# Design review: a nanobody against the THUMP domain of methyltransferase K/L

The starting design is a 119-residue nanobody lying across the helices and a neighbouring strand of the THUMP domain of Escherichia coli ribosomal RNA large subunit methyltransferase K/L.

Target sequence: LVYQSLMWSRLASRIMLPLGECKVYSDLDLYLGVQAINWTEMFNPGATFAVHFSGLNDTIRNSQYGAMKVKDAIVDAFTRKNLPRPNVDRDAPDIRVNVWLHKETASIALDL

Starting design: EVQLVESGGGVVQPGGSLRLSCAASGFSIKYANLYWYRQAAGIERELIASIFTDGIISYVDSVKGRFTISRDNSENTMYLQMNSLRAEDTGLYYCAAPRLGRGIIDIYWGQGTLVTVSS

Modelled complex:
Amino acid sequence: LVYQSLMWSRLASRIMLPLGECKVYSDLDLYLGVQAINWTEMFNPGATFAVHFSGLNDTIRNSQYGAMKVKDAIVDAFTRKNLPRPNVDRDAPDIRVNVWLHKETASIALDL
Amino acid sequence: EVQLVESGGGVVQPGGSLRLSCAASGFSIKYANLYWYRQAAGIERELIASIFTDGIISYVDSVKGRFTISRDNSENTMYLQMNSLRAEDTGLYYCAAPRLGRGIIDIYWGQGTLVTVSS
Repeated sequence: LVYQSLMWSRLASRIMLPLGECKVYSDLDLYLGVQAINWTEMFNPGATFAVHFSGLNDTIRNSQYGAMKVKDAIVDAFTRKNLPRPNVDRDAPDIRVNVWLHKETASIALDL
Repeated sequence: EVQLVESGGGVVQPGGSLRLSCAASGFSIKYANLYWYRQAAGIERELIASIFTDGIISYVDSVKGRFTISRDNSENTMYLQMNSLRAEDTGLYYCAAPRLGRGIIDIYWGQGTLVTVSS
């Protein structure tokens, strides 16, 4: 708890924590790519989150759709393990998930 | 080189059983989440079963109680035991392993093994 509080204090100032990059040639690629990240280890109990998705390609042509796919993958990581799903809070989330799609590469990071 | 190879598909009557294997090479399955997907003709692939690195297992409702996912880390192989098979279980069965390493996510798929349930 003390270590989490200390990290949150420093990270709240503006740190992006990169989680991974994946190639996206289909909706399934985006979904499964996000699923490779251990989301259940990153969320505190009761945490809220929001997904920001930017960039488009031939497969993901709508950023709101891309954001929805990422959100679904995160939520499914919890529900498939029979864990309480994290709630989405677009206005004041505890955790911001940023995804940037450029050509076929999606970069996934936390904005703490 | 990372590879996933499915085997064990075949033709079976309704009510029958099959055991599918997904043999992995180029990585240890102990440290990967592993998934079984299936694809019936004219339908997109659907997830049917998952086994996670922490040992948690998940099934979709349509296969609960009939299918059992497992793995053998010493043989680096995942299995799907399919019992009480139905015609709607017919399809191409794939294993998948999305893996994160050094900031790169790679999604590995097998080529699929065909299961046909017919009378």

All structures and outcomes here are computed; none is measured. Numbering is sequential along each chain, without an antibody scheme.

In CDR3, G103 and I105 form backbone hydrogen bonds with target E21, and I105 also rests against target G20, C22, G33, A36 and I37. Framework Y37 and W109 cover target L28 and L32, while CDR1 Y35 hydrogen-bonds to target Q35. CDR2 meets target R80 and K81, with binder D54 forming a salt bridge to the lysine.

## Round 1

The changes are S to G at position 58, P to Q at 98 and I to H at 107. S58 hydrogen-bonds to the backbone of target R80, P98 contacts target L32 and A36, and I107 contacts target D29 and L32.

With these changes, predicted binding appears greatly diminished, and the start remains the incumbent. No reliable pose emerges. Polar groups beside target L32 may be costly, as may losing the serine hydroxyl.

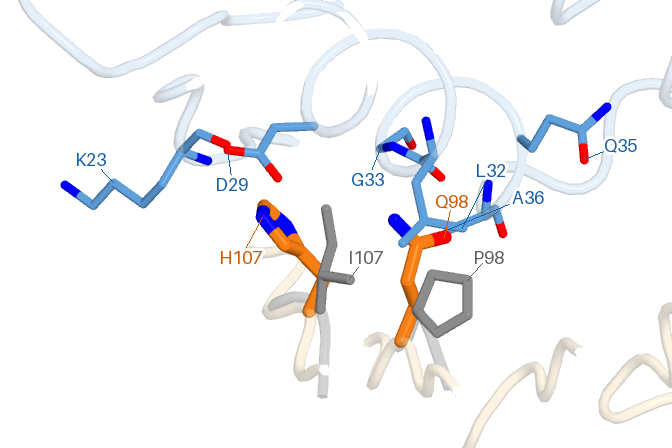
I to H at 107 and P to Q at 98 near target D29, L32 and A36, with old side chains gray, new ones orange and target residues blue. These views use one predicted model apiece and draw its polar contacts as dashes; the text goes by what most predictions agree on, which may be fewer bonds.

## Round 2

This round changes I to T at position 56, D to N at 106 and I to V at 107. I56 leans on target K81 and I107 on target D29 and L32; D106 has no steady partner.

The computed verdict is improvement, and this variant becomes the incumbent. T56 keeps target K81, and V107 keeps target L32. Valine preserves hydrophobic cover, and removing a negative charge may suit a surface bearing E21 and D29.

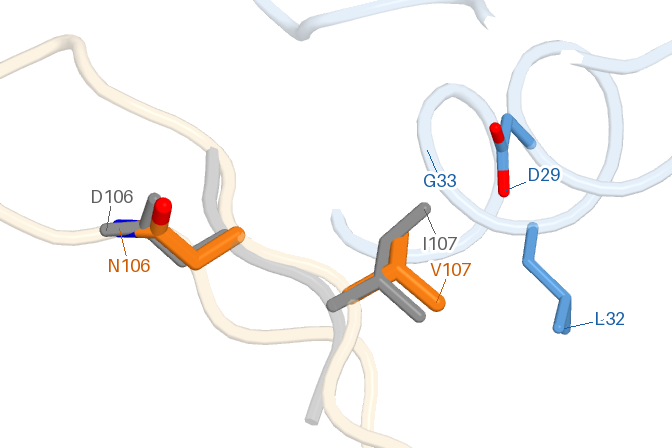
I to V at 107 and D to N at 106, with target D29, L32 and G33.

## Round 3

Next come I to V at position 29, R to T at 99 and L to N at 100. I29 has no lasting contact, R99 grazes target A36, and L100 grazes target L19, G20, A36 and I37.

The set is predicted to enhance affinity and is carried forward. None of the new residues holds the target steadily. Elsewhere, binder Y35 hydrogen-bonds to target Q35, binder I105 gains a backbone bond to target K23, and some packing around target R80 and K81 is lost. A small reseating may explain the gain.

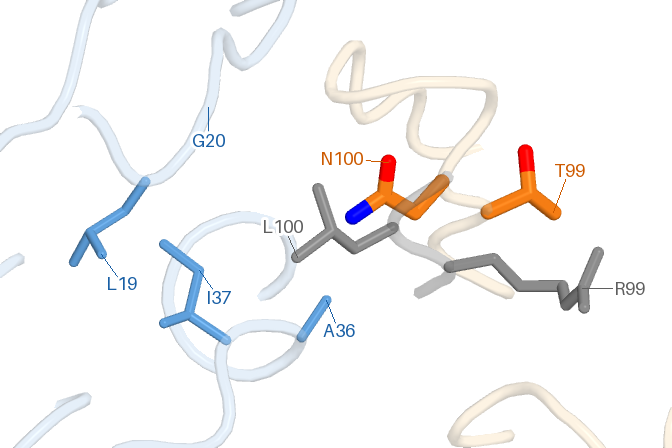
L to N at 100 and R to T at 99, with target L19, G20, A36 and I37.

## Round 4

The changes are F to W at position 52, D to W at 54 and I to F at 105. F52 rests on target R80 and D54 pairs with target K81. I105 sits among target C22, G33, A36 and I37.

The predicted call is binding sharply down, so the incumbent stays. The variant cannot be placed with confidence. Tryptophan cannot form the salt bridge, and phenylalanine may overfill the isoleucine's site.

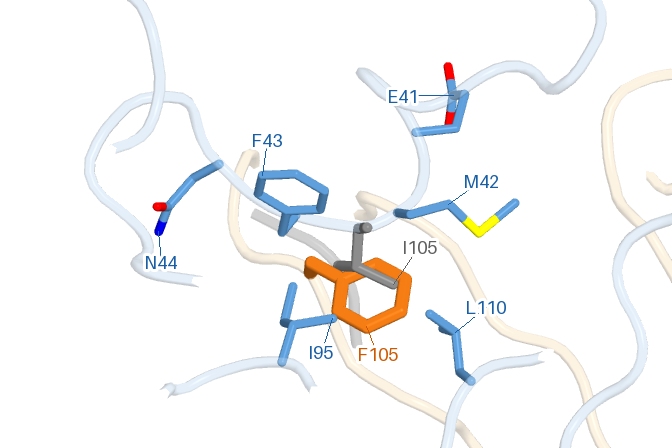
I to F at 105, with the incumbent overlaid on the variant's pose near target M42, F43 and I95.

## Round 5

Here the changes are I to K at position 57 and S to V at 58. Neither old residue now has a steady target contact.

Carrying both, the binder is expected to perform much like the incumbent, which is retained. V58 brushes target R80, while binder D54 loses its salt bridge and binder T56 leaves target R80. Those contacts may therefore contribute only modestly.

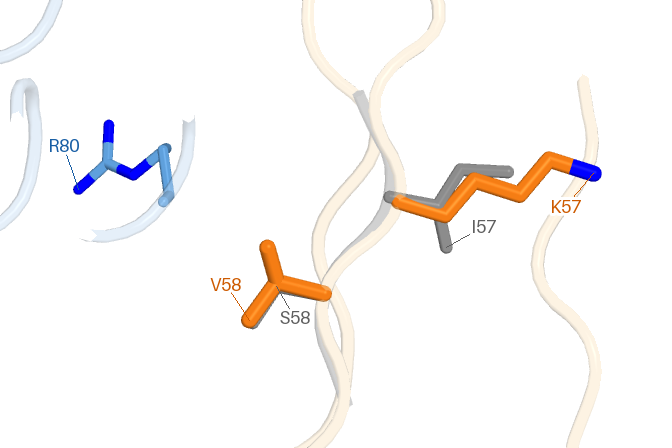
S to V at 58 and I to K at 57, with target R80.

## Round 6

This round changes G to T at position 103 and I to N at 105. Both old residues bond to the backbone of target E21; I105 also bonds to target K23 and fills the site beside target C22 and I37.

In their presence, modelled binding appears much weaker, and the pair is dropped. No dependable pose is found. Asparagine probably suits the hydrophobic site poorly, and threonine may resist a backbone shape that glycine allows.

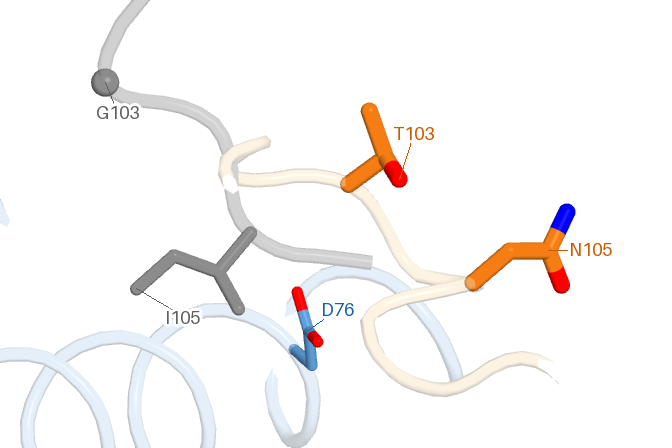
I to N at 105 and G to T at 103, overlaid in the variant's pose near target D76.

## Round 7

The changes are F to Y at position 52 and N back to L at 100. F52 contacts target R80, while N100 has no steady partner.

The predicted verdict is essentially no change, and the incumbent stands. Y52 reaches target R80 and K81, and L100 resumes its glancing contacts. Binder I105 loses its bond to target K23, so gains and losses may cancel.

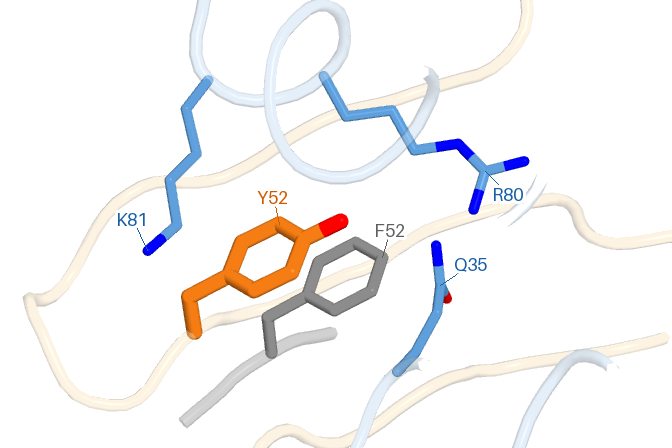
F to Y at 52, with target Q35, R80 and K81.

## Round 8

Next are T to R at position 56 and I to V at 105. T56 lies against target R80, and I105 against target C22, G33, A36 and I37.

The pair is computed to reduce affinity severely and is discarded. The binder's placement becomes uncertain. Arginine may be repelled by target R80 and K81, and valine may underfill the hydrophobic site; either could dominate.

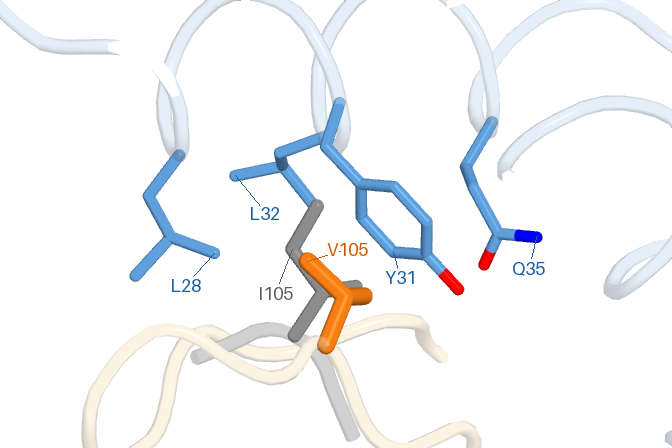
I to V at 105, overlaid in the variant's pose near target L28, Y31, L32 and Q35.

## Round 9

This round changes R to G at position 102 and I to R at 104. R102 has no lasting contact, and I104 skims target E21 and K23.

The call is that predicted binding is up, giving a new incumbent. R104 only brushes target E21, while binder N100 gains a hydrogen bond to the backbone of target A36. Glycine may ease the loop's turn, and arginine may favor the nearby glutamate.

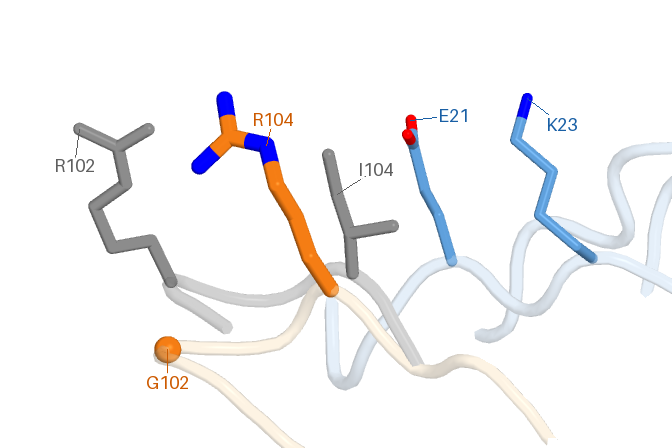
I to R at 104 and R to G at 102, with target E21 and K23.

## Round 10

The changes are N to S at position 33, F to E at 52 and V to Q at 107. N33 bonds to the backbone of target Q35, F52 covers target R80, and V107 meets target D29 and L32.

So changed, the nanobody is predicted to be a far weaker binder than the incumbent, which remains. No trustworthy pose results. Losing two hydrophobic side chains is a plausible cause, and serine may be too short for the hydrogen bond.

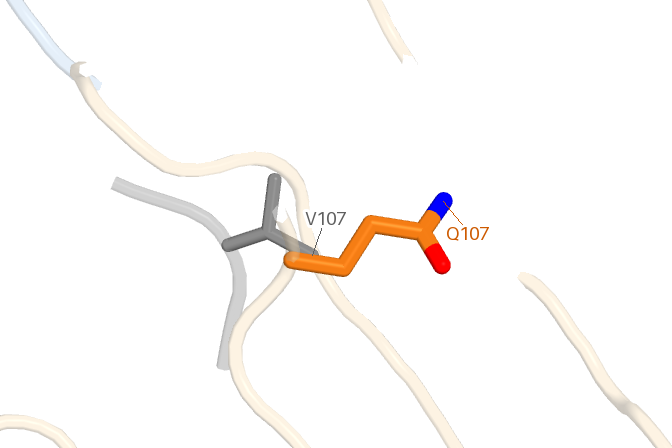
V to Q at 107, overlaid in the variant's pose, with no target residue near enough to draw.

## Round 11

Here the changes are G to D at position 55, I to K at 57 and R back to I at 104. G55 and I57 lack steady contacts, and R104 grazes target E21.

With them, computed binding appears diminished, and the incumbent holds. I104 still grazes target E21, while binder E44 comes near the like-charged target D27. Less favorable electrostatics could be responsible, though the changed residues' own contacts explain little.

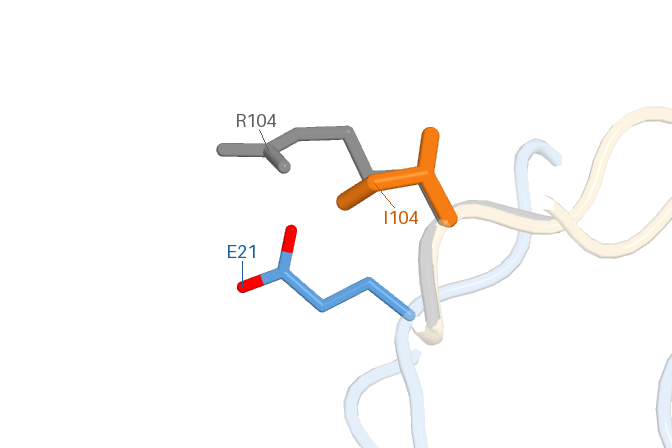
R to I at 104, with target E21.

## Round 12

This round changes T to Y at position 56, I to Y at 105 and N to E at 106. T56 contacts target R80, I105 nestles against target C22, G33 and I37, and N106 skims target K23.

The modelled verdict is severe impairment, and nothing is kept. The pose is too uncertain to assign contacts. Tyrosine may be too bulky at 105, and glutamate restores the negative charge removed in round 2.

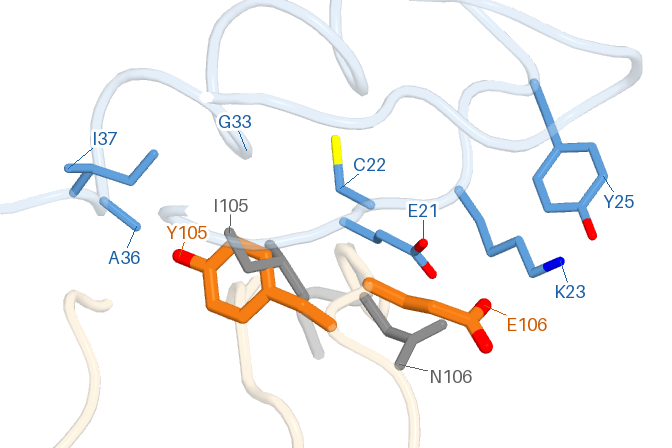
I to Y at 105 and N to E at 106, with target E21, C22, K23 and I37.

## Round 13

The changes are G to R at position 103 and I to D at 105. Both old residues pair with the backbone of target E21, and I105 covers target C22, G33 and I37.

This variant is predicted to be strongly affinity-reducing and is set aside. It has no convincing pose. Burying a carboxylate in a hydrophobic site is probably expensive, and losing glycine may distort the loop.

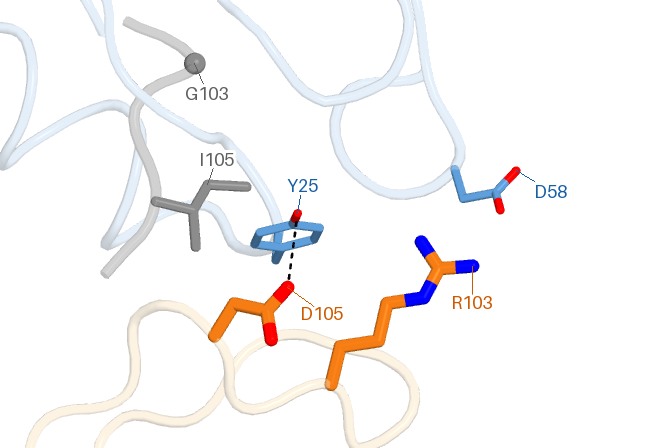
I to D at 105 and G to R at 103, overlaid in the variant's pose near target Y25 and D58.

## Round 14

Next come K to R at position 30 and P to A at 98. K30 has no steady partner, and P98 rests on target L32 and A36.

The computed call is binding up, and this variant becomes the incumbent. A98 touches the same residues only lightly. Binder N100 now settles against target A36, and binder I105 against target G20, though its bond to target K23 is lost. Removing proline may let CDR3 relax, but the two changes are not tested separately.

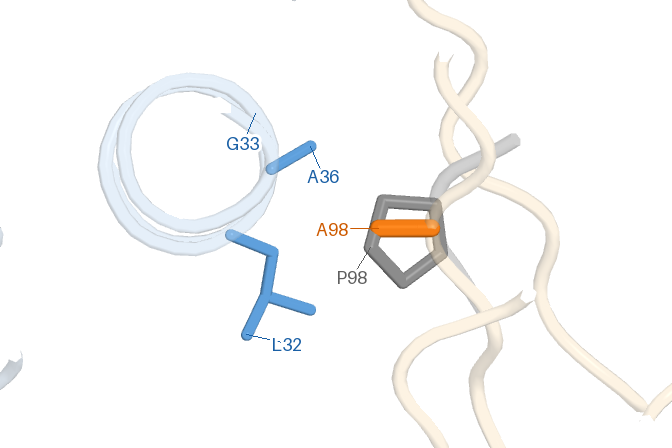
P to A at 98, with target L32, G33 and A36.

## Round 15

The changes are F to Y at position 52, I to N at 105 and V to Y at 107. F52 contacts target R80; I105, target G20, C22, G33 and I37; and V107, target D29 and L32.

Carrying these, the binder is expected to be much weaker than the incumbent, which stays. It adopts a different pose: N105 and Y107 hydrogen-bond to target K69, and Y107 lies on target L28 and Y31. Since round 7 tolerates Y52, the CDR3 changes are the likelier cause.

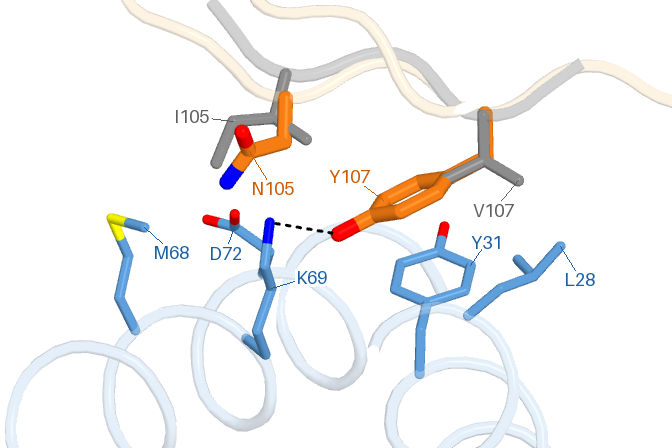
I to N at 105 and V to Y at 107, overlaid in the variant's pose near target L28, Y31 and K69.

## The resulting design

The best design is that of round 14, predicted to bind far better than the start, with a confidently modelled interface. It combines the changes of rounds 2, 3, 9 and 14.

Final design: EVQLVESGGGVVQPGGSLRLSCAASGFSVRYANLYWYRQAAGIERELIASIFTDGTISYVDSVKGRFTISRDNSENTMYLQMNSLRAEDTGLYYCAAATNGGGRINVYWGQGTLVTVSS

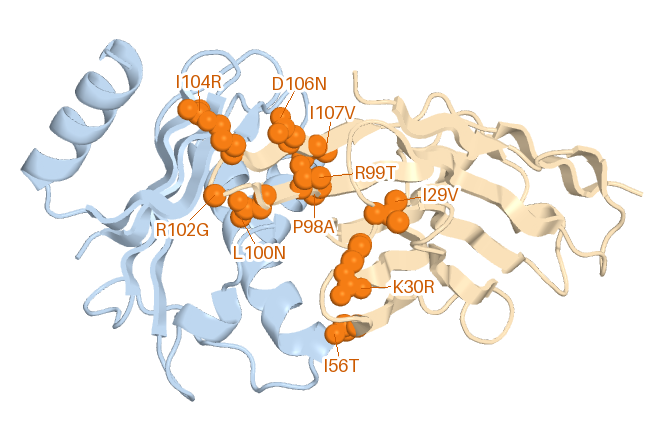
The whole final complex, with the target pale blue, the binder pale orange and side chains that differ from the start as orange spheres.

## What the target wants

The predictions favor a CDR3 that pairs with the backbone of target E21 through G103 and I105, with the isoleucine seated among target G20, C22, G33 and I37. Every variant replacing I105 fares far worse, whether the substitute is smaller, aromatic, polar or charged, although each also carries other changes.

Target L28 and L32 favor hydrophobic cover from binder Y37, W109 and a compact aliphatic residue at 107; histidine, glutamine and tyrosine there appear only in much poorer variants. Polar binder residues N33, Y35 and N100 supply hydrogen bonds to target Q35 and A36.

Opposite target R80 and K81, the predictions accept phenylalanine or tyrosine at binder position 52, with D54 and a small T56, though the salt bridge seems dispensable. The gains come from sets of changes that adjust CDR3 around its anchors, mostly with smaller side chains. The predictions favor keeping those anchors and avoiding added bulk or polarity at 105 and 107.